The target was a rubrerythrin diiron-binding domain-containing protein from a Candidatus Bathyarchaeota archaeon.

Target sequence: MSSRLEKSDIAQFLFCSSILEEQVYKAYESLADRVTNIQISKLLRSIAADSKKHSLLLEVLSESVEKVNPSEIDCGKMMGDAWSKLEKLAKAEAYSTTEKLNLFELIDNMSTLESYLGEEYLSATQLILTVLSLKESGLEQDQIKSIIEWIIEDEERHVKIIQAISTTVTKGDI

Starting minibinder sequence: MKFSFDSDDDSDDDRFEEKYKLLFEILKNIADRRGVSLEEVIDDLSGEEDEYVQEVAYFLRKFIQ

Predicted starting complex, target first:
Amino acid sequence: MSSRLEKSDIAQFLFCSSILEEQVYKAYESLADRVTNIQISKLLRSIAADSKKHSLLLEVLSESVEKVNPSEIDCGKMMGDAWSKLEKLAKAEAYSTTEKLNLFELIDNMSTLESYLGEEYLSATQLILTVLSLKESGLEQDQIKSIIEWIIEDEERHVKIIQAISTTVTKGDI
Amino acid sequence: MKFSFDSDDDSDDDRFEEKYKLLFEILKNIADRRGVSLEEVIDDLSGEEDEYVQEVAYFLRKFIQ
């Protein structure tokens, strides 16, 4: 009766979250490559490094729960319209071909993405706690919870970094 | 109220709906794959002894009904 939510559901959610973080990583690296201000570029690369770290952590967490077959997962279906919106934002920023960069607009879009990722990870934390409370090991639950909370804290810090960059761009120091 | 326990949670129903919007969608998609209703998943959550899980189930139920 208490098995409506299975380990495979959690593993698939964590895997899809890992893929999304990989897209965010690529978006920040692409933006950093196009920004001429070295200080801003390095700040963007620091955020990109965190997104890559989160992708790897979420992949490890997914595998620790249950091994998933990527060809059998539809992340858009698993996570719904929110996935489609986040994927479009990350993909558009990573692969834009426009020669002129509106840095303020791109940074504002990335700030929106970072805020949205924070809410998504909060939902993931609650989903994971729900499923893990159906399991016997409290230690596994605490470890997974801690890792998810670290990711959430990083995303909150990224919002502050983006705000500082936005202030610099507003002053015309690109 | 030492923890601002019940009043803080109750006063933010609209904010909880926005905050949990992704969770609603994820749980509904899982329920559909399992061939069960979201209400059945929430009933299982309500049976858990974890206080945080029960709080989540309480708010999820409000938005299904």

All structures and binding outcomes here were computed, and none was measured in an experiment.

In trial 1, with lysine 19 to leucine engineered into the binder's first helix, the target was predicted to find it a looser partner. Neither version could be placed confidently on the target, so no contact explained the loss. The starting design remained the reference, the best design so far and the basis for each new trial.

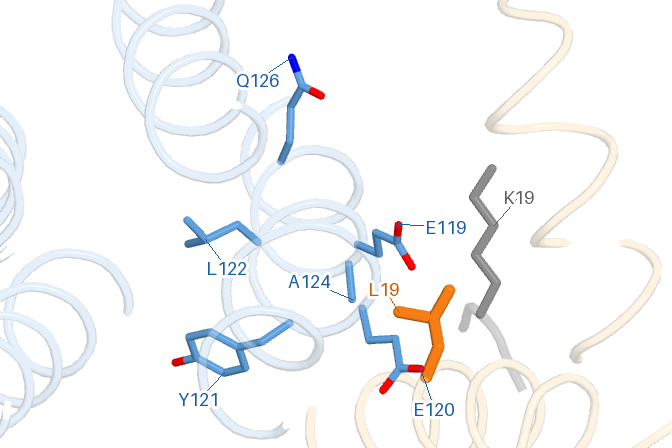
Binder lysine 19 to leucine, with the old side chain gray, the new one orange, and target residues including Glu120, Tyr121 and Ala124 blue. These views use one predicted model apiece and draw its polar contacts as dashes; the discussion ignores those that don't recur across predictions.

Trial 2 changed glutamate 25 to aspartate in the first helix, and the binder's predicted hold was neither tighter nor looser. The replacement shortened the side chain but kept its charge. The pose stayed uncertain, and the reference stood.

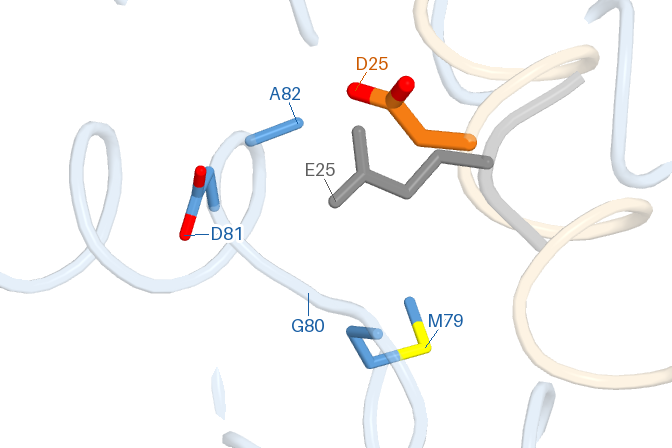
Binder glutamate 25 to aspartate, with target Met79, Gly80, Asp81 and Ala82.

Relative to the reference, aspartate 44 to methionine in trial 3 weakened the modelled association and was dropped. The binder's second helix traded a charge for a flexible hydrophobic chain, but no dependable pose showed why that hurt.

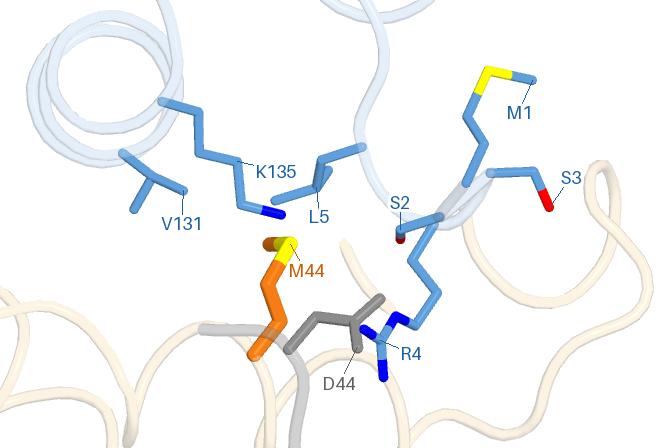
Binder aspartate 44 to methionine, with target Ser3, Arg4, Val131 and Lys135.

Trial 4 combined aspartate 44 to glutamine, leucine 45 to serine and valine 53 to threonine in the binder, weakening predicted binding. Making two hydrophobic positions in the second and third helices polar may have loosened the fold, although there was no reliable interface to inspect. None was kept.

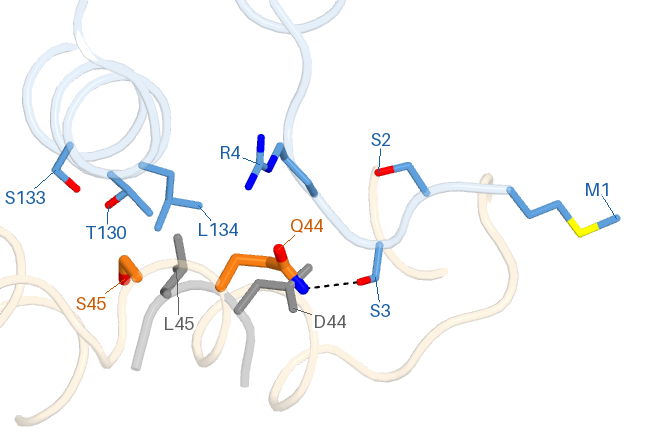
Binder aspartate 44 to glutamine and leucine 45 to serine, with target Ser3, Arg4, Thr130 and Leu134.

The leucine 27 to glutamate variant of trial 5 was expected to bind worse than the reference and was set aside. Its placement was unresolved, but a charge at this hydrophobic first-helix position may have disturbed the binder's own packing.

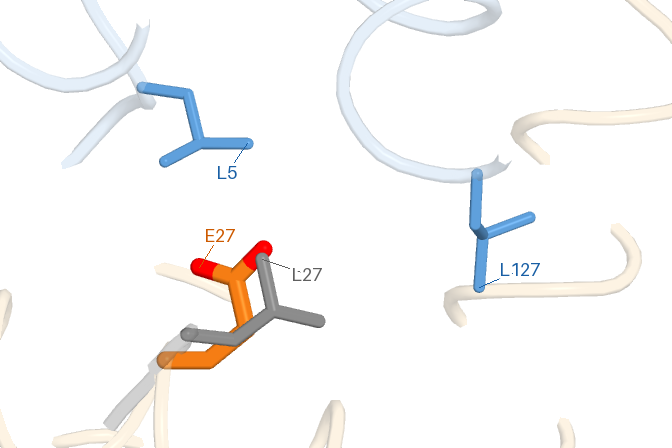
Binder leucine 27 to glutamate, with target Leu5 and Leu127.

When trial 6 introduced valine 41 to tryptophan, the binder became a looser partner in the prediction. A bulky ring replaced a small branched side chain in the second helix, though no trustworthy contacts tied the loss to crowding. The reference kept its valine.

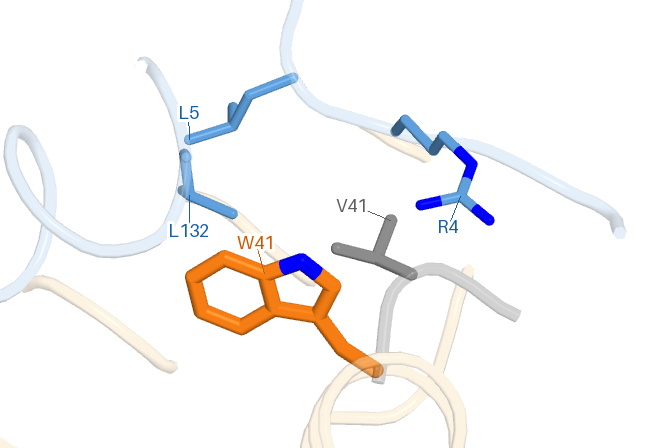
Binder valine 41 to tryptophan, with target Arg4, Leu5 and Leu132.

Trial 7 changed glutamate 25 to aspartate, arginine 34 to histidine and valine 56 to alanine, leaving the binder's computed hold about the same. These shorter side chains in the first and third helices produced no settled pose and were not adopted.

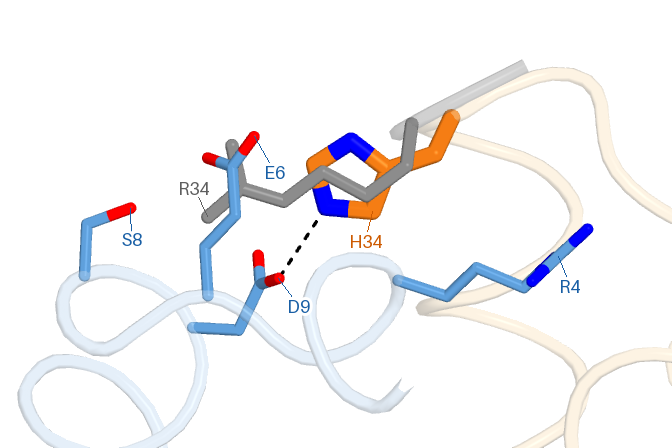
Binder arginine 34 to histidine, with target Arg4, Glu6, Ser8 and Asp9.

Against the reference, trial 8's leucine 27 to serine, glutamate 40 to aspartate and glutamate 48 to aspartate weakened the predicted association and were discarded. Binder Leu27 had again become polar, but two acids had also been shortened, in the second helix and the following loop. With the pose uncertain, the cause stayed open.

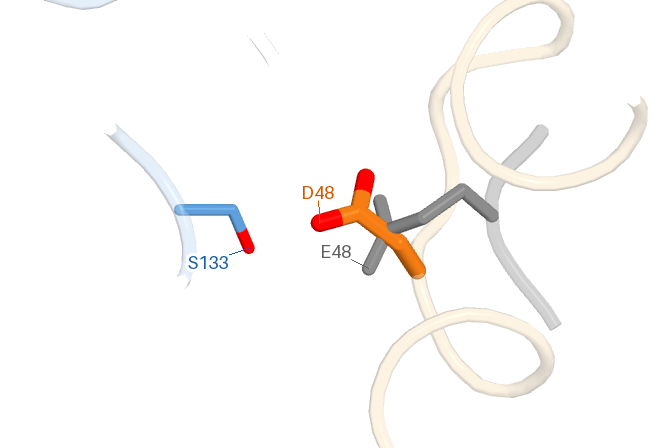
Binder glutamate 48 to aspartate, with target Ser133 and the old binder laid onto the new pose.

Trial 9 put leucine 22 to glutamate, glutamate 40 to glutamine and glutamate 48 to alanine in the binder, and modelled binding weakened. The first helix gained a negative charge while the second helix and loop each lost one. No credible pose separated these effects, and the starting design remained the reference.

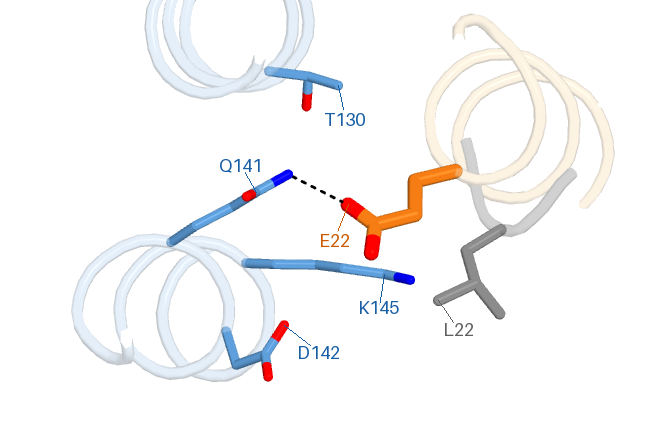
Binder leucine 22 to glutamate, with target Thr130, Gln141, Asp142 and Lys145 and the old binder overlaid on the new pose.

The tyrosine 52 to phenylalanine variant of trial 10 was predicted to bind far better and became the reference. The binder now had a defined pose, with Phe52 of its third helix resting against target Gln126, Leu127 and Thr130. Only a hydroxyl had been removed, which suggested that this helical patch suited a plain aromatic ring better than one carrying a polar group that is costly to bury.

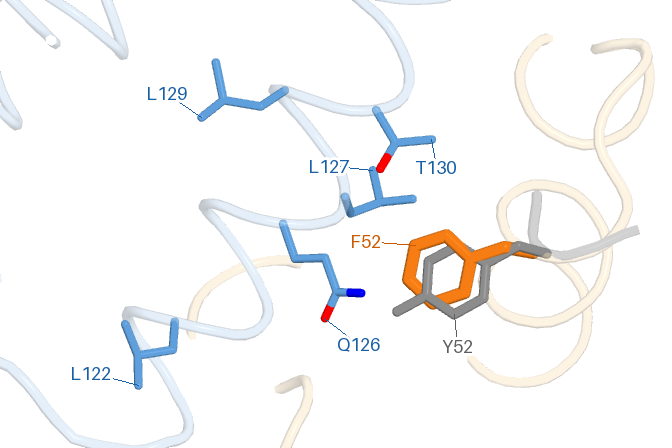
Binder tyrosine 52 to phenylalanine, with target Gln126, Leu127 and Thr130.

In trial 11, with tyrosine 20 to phenylalanine, leucine 22 to phenylalanine and leucine 27 to phenylalanine in its first helix, the binder was a far looser partner in the prediction. In the reference, binder Tyr20 lay against target Ser123, and binder Leu22 against target Glu120, Tyr121 and Ala124, while binder Leu27 had no consistent target contact. The variant lost its defined pose and was rejected. Rings may have fitted poorly where the leucines had been, but no single replacement could be blamed.

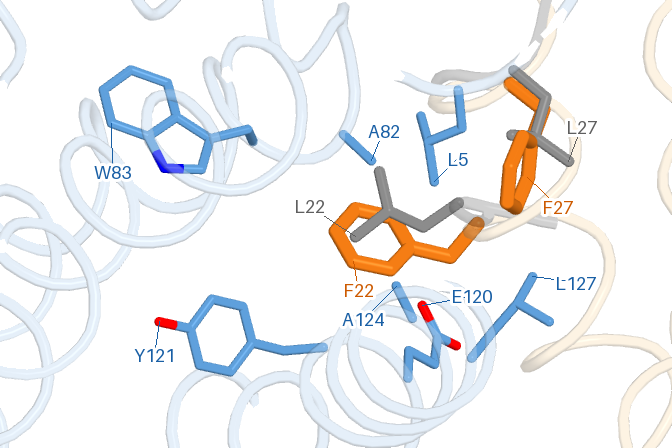
Binder leucine 22 to phenylalanine and leucine 27 to phenylalanine, with target Trp83, Tyr121, Ala124 and Leu127.

Trial 12 changed glutamate 48 to tyrosine in the binder's loop, with about no effect on the predicted hold. The glutamate had leaned on target Leu134. The tyrosine kept that contact, reached target Val131 and hydrogen-bonded to target Lys135. The added contacts brought no clear benefit, so the reference was unchanged.

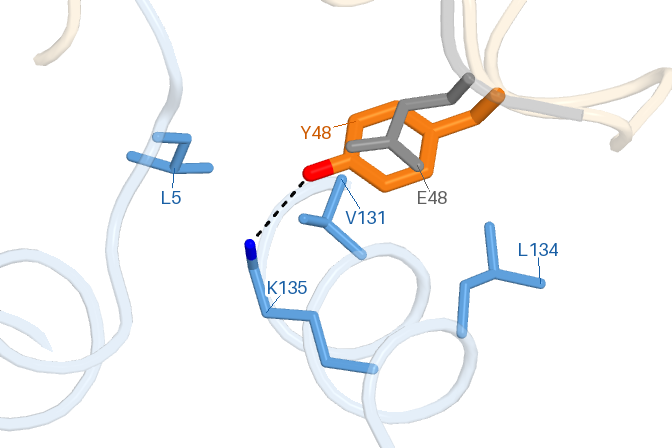
Binder glutamate 48 to tyrosine, with target Val131, Leu134 and Lys135.

Relative to the reference, trial 13's lysine 21 to arginine, arginine 34 to glutamine and glutamate 48 to tyrosine strengthened the computed association, and all three entered the new reference. In the first helix, binder Lys21 had only grazed target Glu120, whereas arginine packed against it and formed a salt bridge. Binder Arg34 had hydrogen-bonded to the backbone of target Ser2 and Arg4, touched target Glu6 and paired with target Asp9. The shorter, neutral glutamine kept only the bond to target Arg4 and packed against that residue.

In the loop, binder Tyr48 retained the contact with target Leu134, added target Val131 and hydrogen-bonded to target Ser3 and Lys135. Elsewhere, target Arg4 gained a salt bridge with binder Glu40 and a contact with binder Val41. Binder Val36 and Val41 left target Ser3, and Val36 also left target Met1. Since the tyrosine alone had made little difference, the gain probably required one or both of the other replacements.

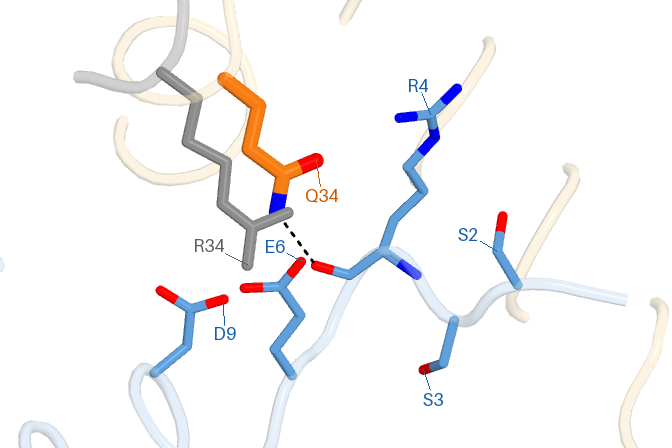
Binder arginine 34 to glutamine, with target Ser2, Arg4, Glu6 and Asp9.

Trial 14, glutamate 25 to leucine in the binder, left predicted binding about as it was and was not kept. The glutamate had lain along target Gly80, Asp81 and Ala82, hydrogen-bonding to the backbone of the latter two. Leucine could not make those bonds and only brushed target Lys77 through Gly80. The pose shifted, with binder Leu22 moving from target Ala82 to Met79 and binder Arg33 pairing with target Glu6. Such rearrangements may have offset the losses.

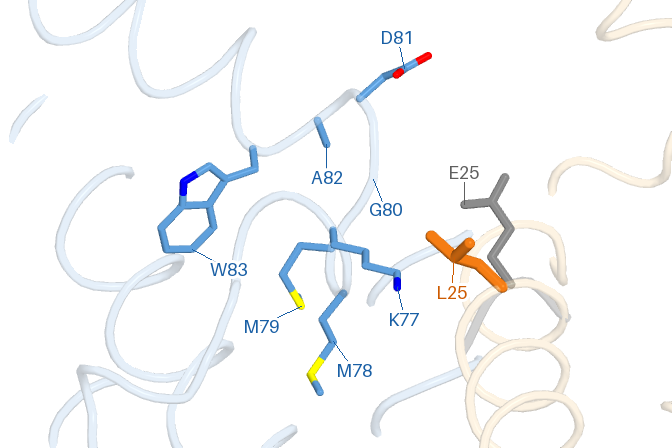
Binder glutamate 25 to leucine, with target Lys77 through Trp83.

Trial 15's variant, carrying glutamate 18 to threonine, isoleucine 30 to arginine and arginine 33 to asparagine, was expected to bind far worse and was dropped. In the reference's first helix, Glu18 had scarcely reached target Glu120, whereas binder Ile30 packed against target Asp9 and binder Arg33 formed a salt bridge with it. The variant could no longer be placed reliably. Disruption around target Asp9 was a plausible cause, though the replacements were not tested separately.

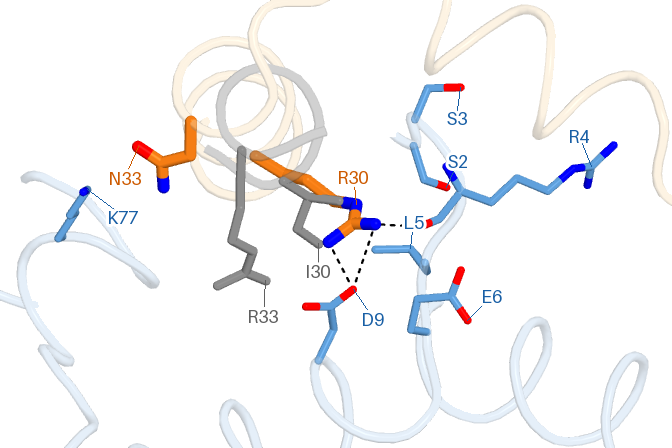
Binder isoleucine 30 to arginine and arginine 33 to asparagine, with target Arg4, Glu6, Asp9 and Lys77.

With asparagine 29 to lysine built into the first helix in trial 16, the binder was modelled as an essentially unchanged partner. Lysine still touched target Met78 but lost asparagine's hydrogen bonds to the backbone of target Lys77 and Met78. A new salt bridge from binder Arg33 to target Glu6 and a hydrogen bond from binder Gln34 to target Arg4 may have compensated. The reference stood.

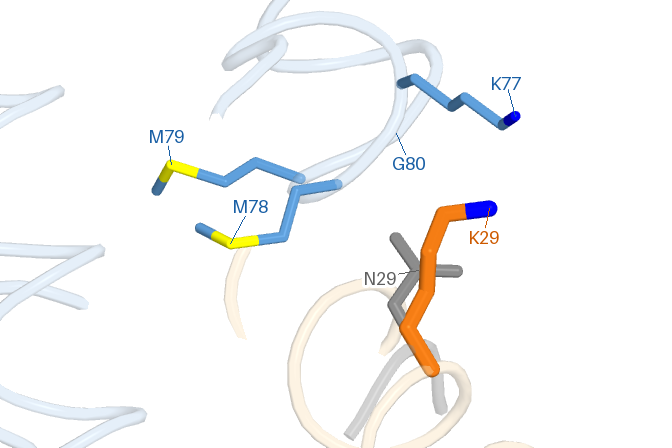
Binder asparagine 29 to lysine, with target Lys77, Met78, Met79 and Gly80.

Trial 17 changed leucine 22 to arginine, and the binder's predicted hold was far looser. Leucine had nestled among target Ala82, Trp83, Glu120, Tyr121 and Ala124. Arginine gained a salt bridge with target Glu120 but lost Trp83 and Ala124. Binder Leu23, Phe52 and Val53 also lost contact with target Ile128, Thr130 and Val131, respectively. A long, charged side chain apparently suited this largely hydrophobic pocket poorly, and the leucine stayed.

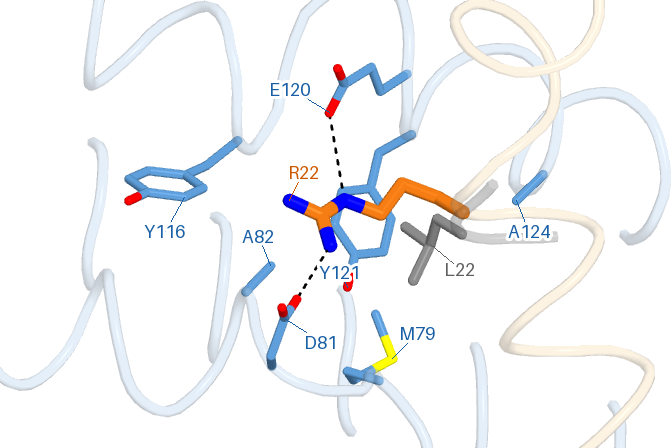
Binder leucine 22 to arginine, with target Ala82, Glu120, Tyr121 and Ala124.

Compared with the reference, leucine 23 to phenylalanine in trial 18 did not appreciably alter the computed association and was not adopted. Both side chains reached from the first helix to target Ala124, Leu127 and Ile128, suggesting room for either hydrophobic shape. Nearby, binder Tyr20 gained contact with target Leu127, while binder Val53 lost target Leu127 and Val131.

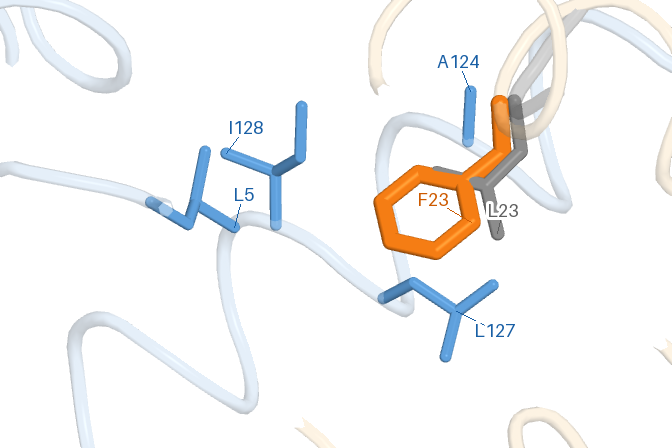
Binder leucine 23 to phenylalanine, with target Ala124, Leu127 and Ile128.

The best design overall came from trial 13 and carried lysine 21 to arginine, arginine 34 to glutamine, glutamate 48 to tyrosine and tyrosine 52 to phenylalanine. It had a confidently modelled interface and was predicted to bind far better than the start.

Final sequence: MKFSFDSDDDSDDDRFEEKYRLLFEILKNIADRQGVSLEEVIDDLSGYEDEFVQEVAYFLRKFIQ

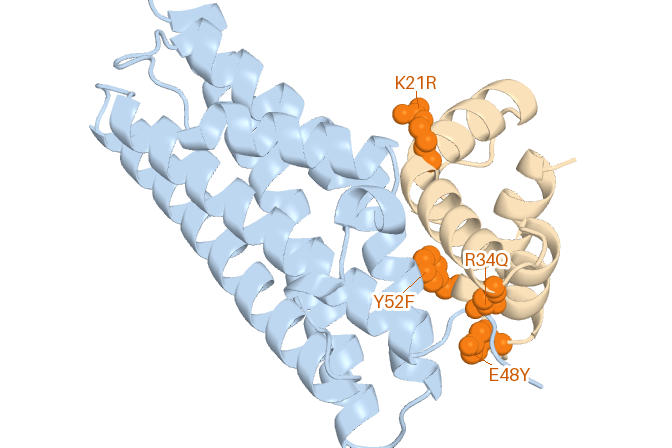
The whole final complex, with the target pale blue, the binder pale orange and the side chains that differ from the start as orange spheres.

The predictions favored hydrophobic packing along the target helix running from Glu120 to Lys135. The clearest preferences were phenylalanine at binder position 52, against target Gln126, Leu127 and Thr130, and leucine at binder position 22, beside target Trp83 and Tyr121. Binder Leu23, Val53 and Val56 extended this surface around target Leu127, and position 23 also accepted phenylalanine.

Around that center, the favored design paired binder Arg21 with target Glu120, binder Arg33 with target Asp9, and binder Glu40 with target Arg4. Binder Arg21, Gln34 and Tyr48 were supported only as a set, while the hydrogen bonds of binder Glu25 and Asn29 could each be lost at little predicted cost.

The predictions argued against tyrosine at binder position 52, arginine at 22, the joint phenylalanine replacements at 20, 22 and 27, and the combination that removed Ile30 and Arg33. With less structural support, they also disfavored leucine at binder position 19, glutamate at 27, tryptophan at 41 and methionine at 44. Above all, they favored keeping the hydrophobic center intact, since a new salt bridge there did not make up for lost packing.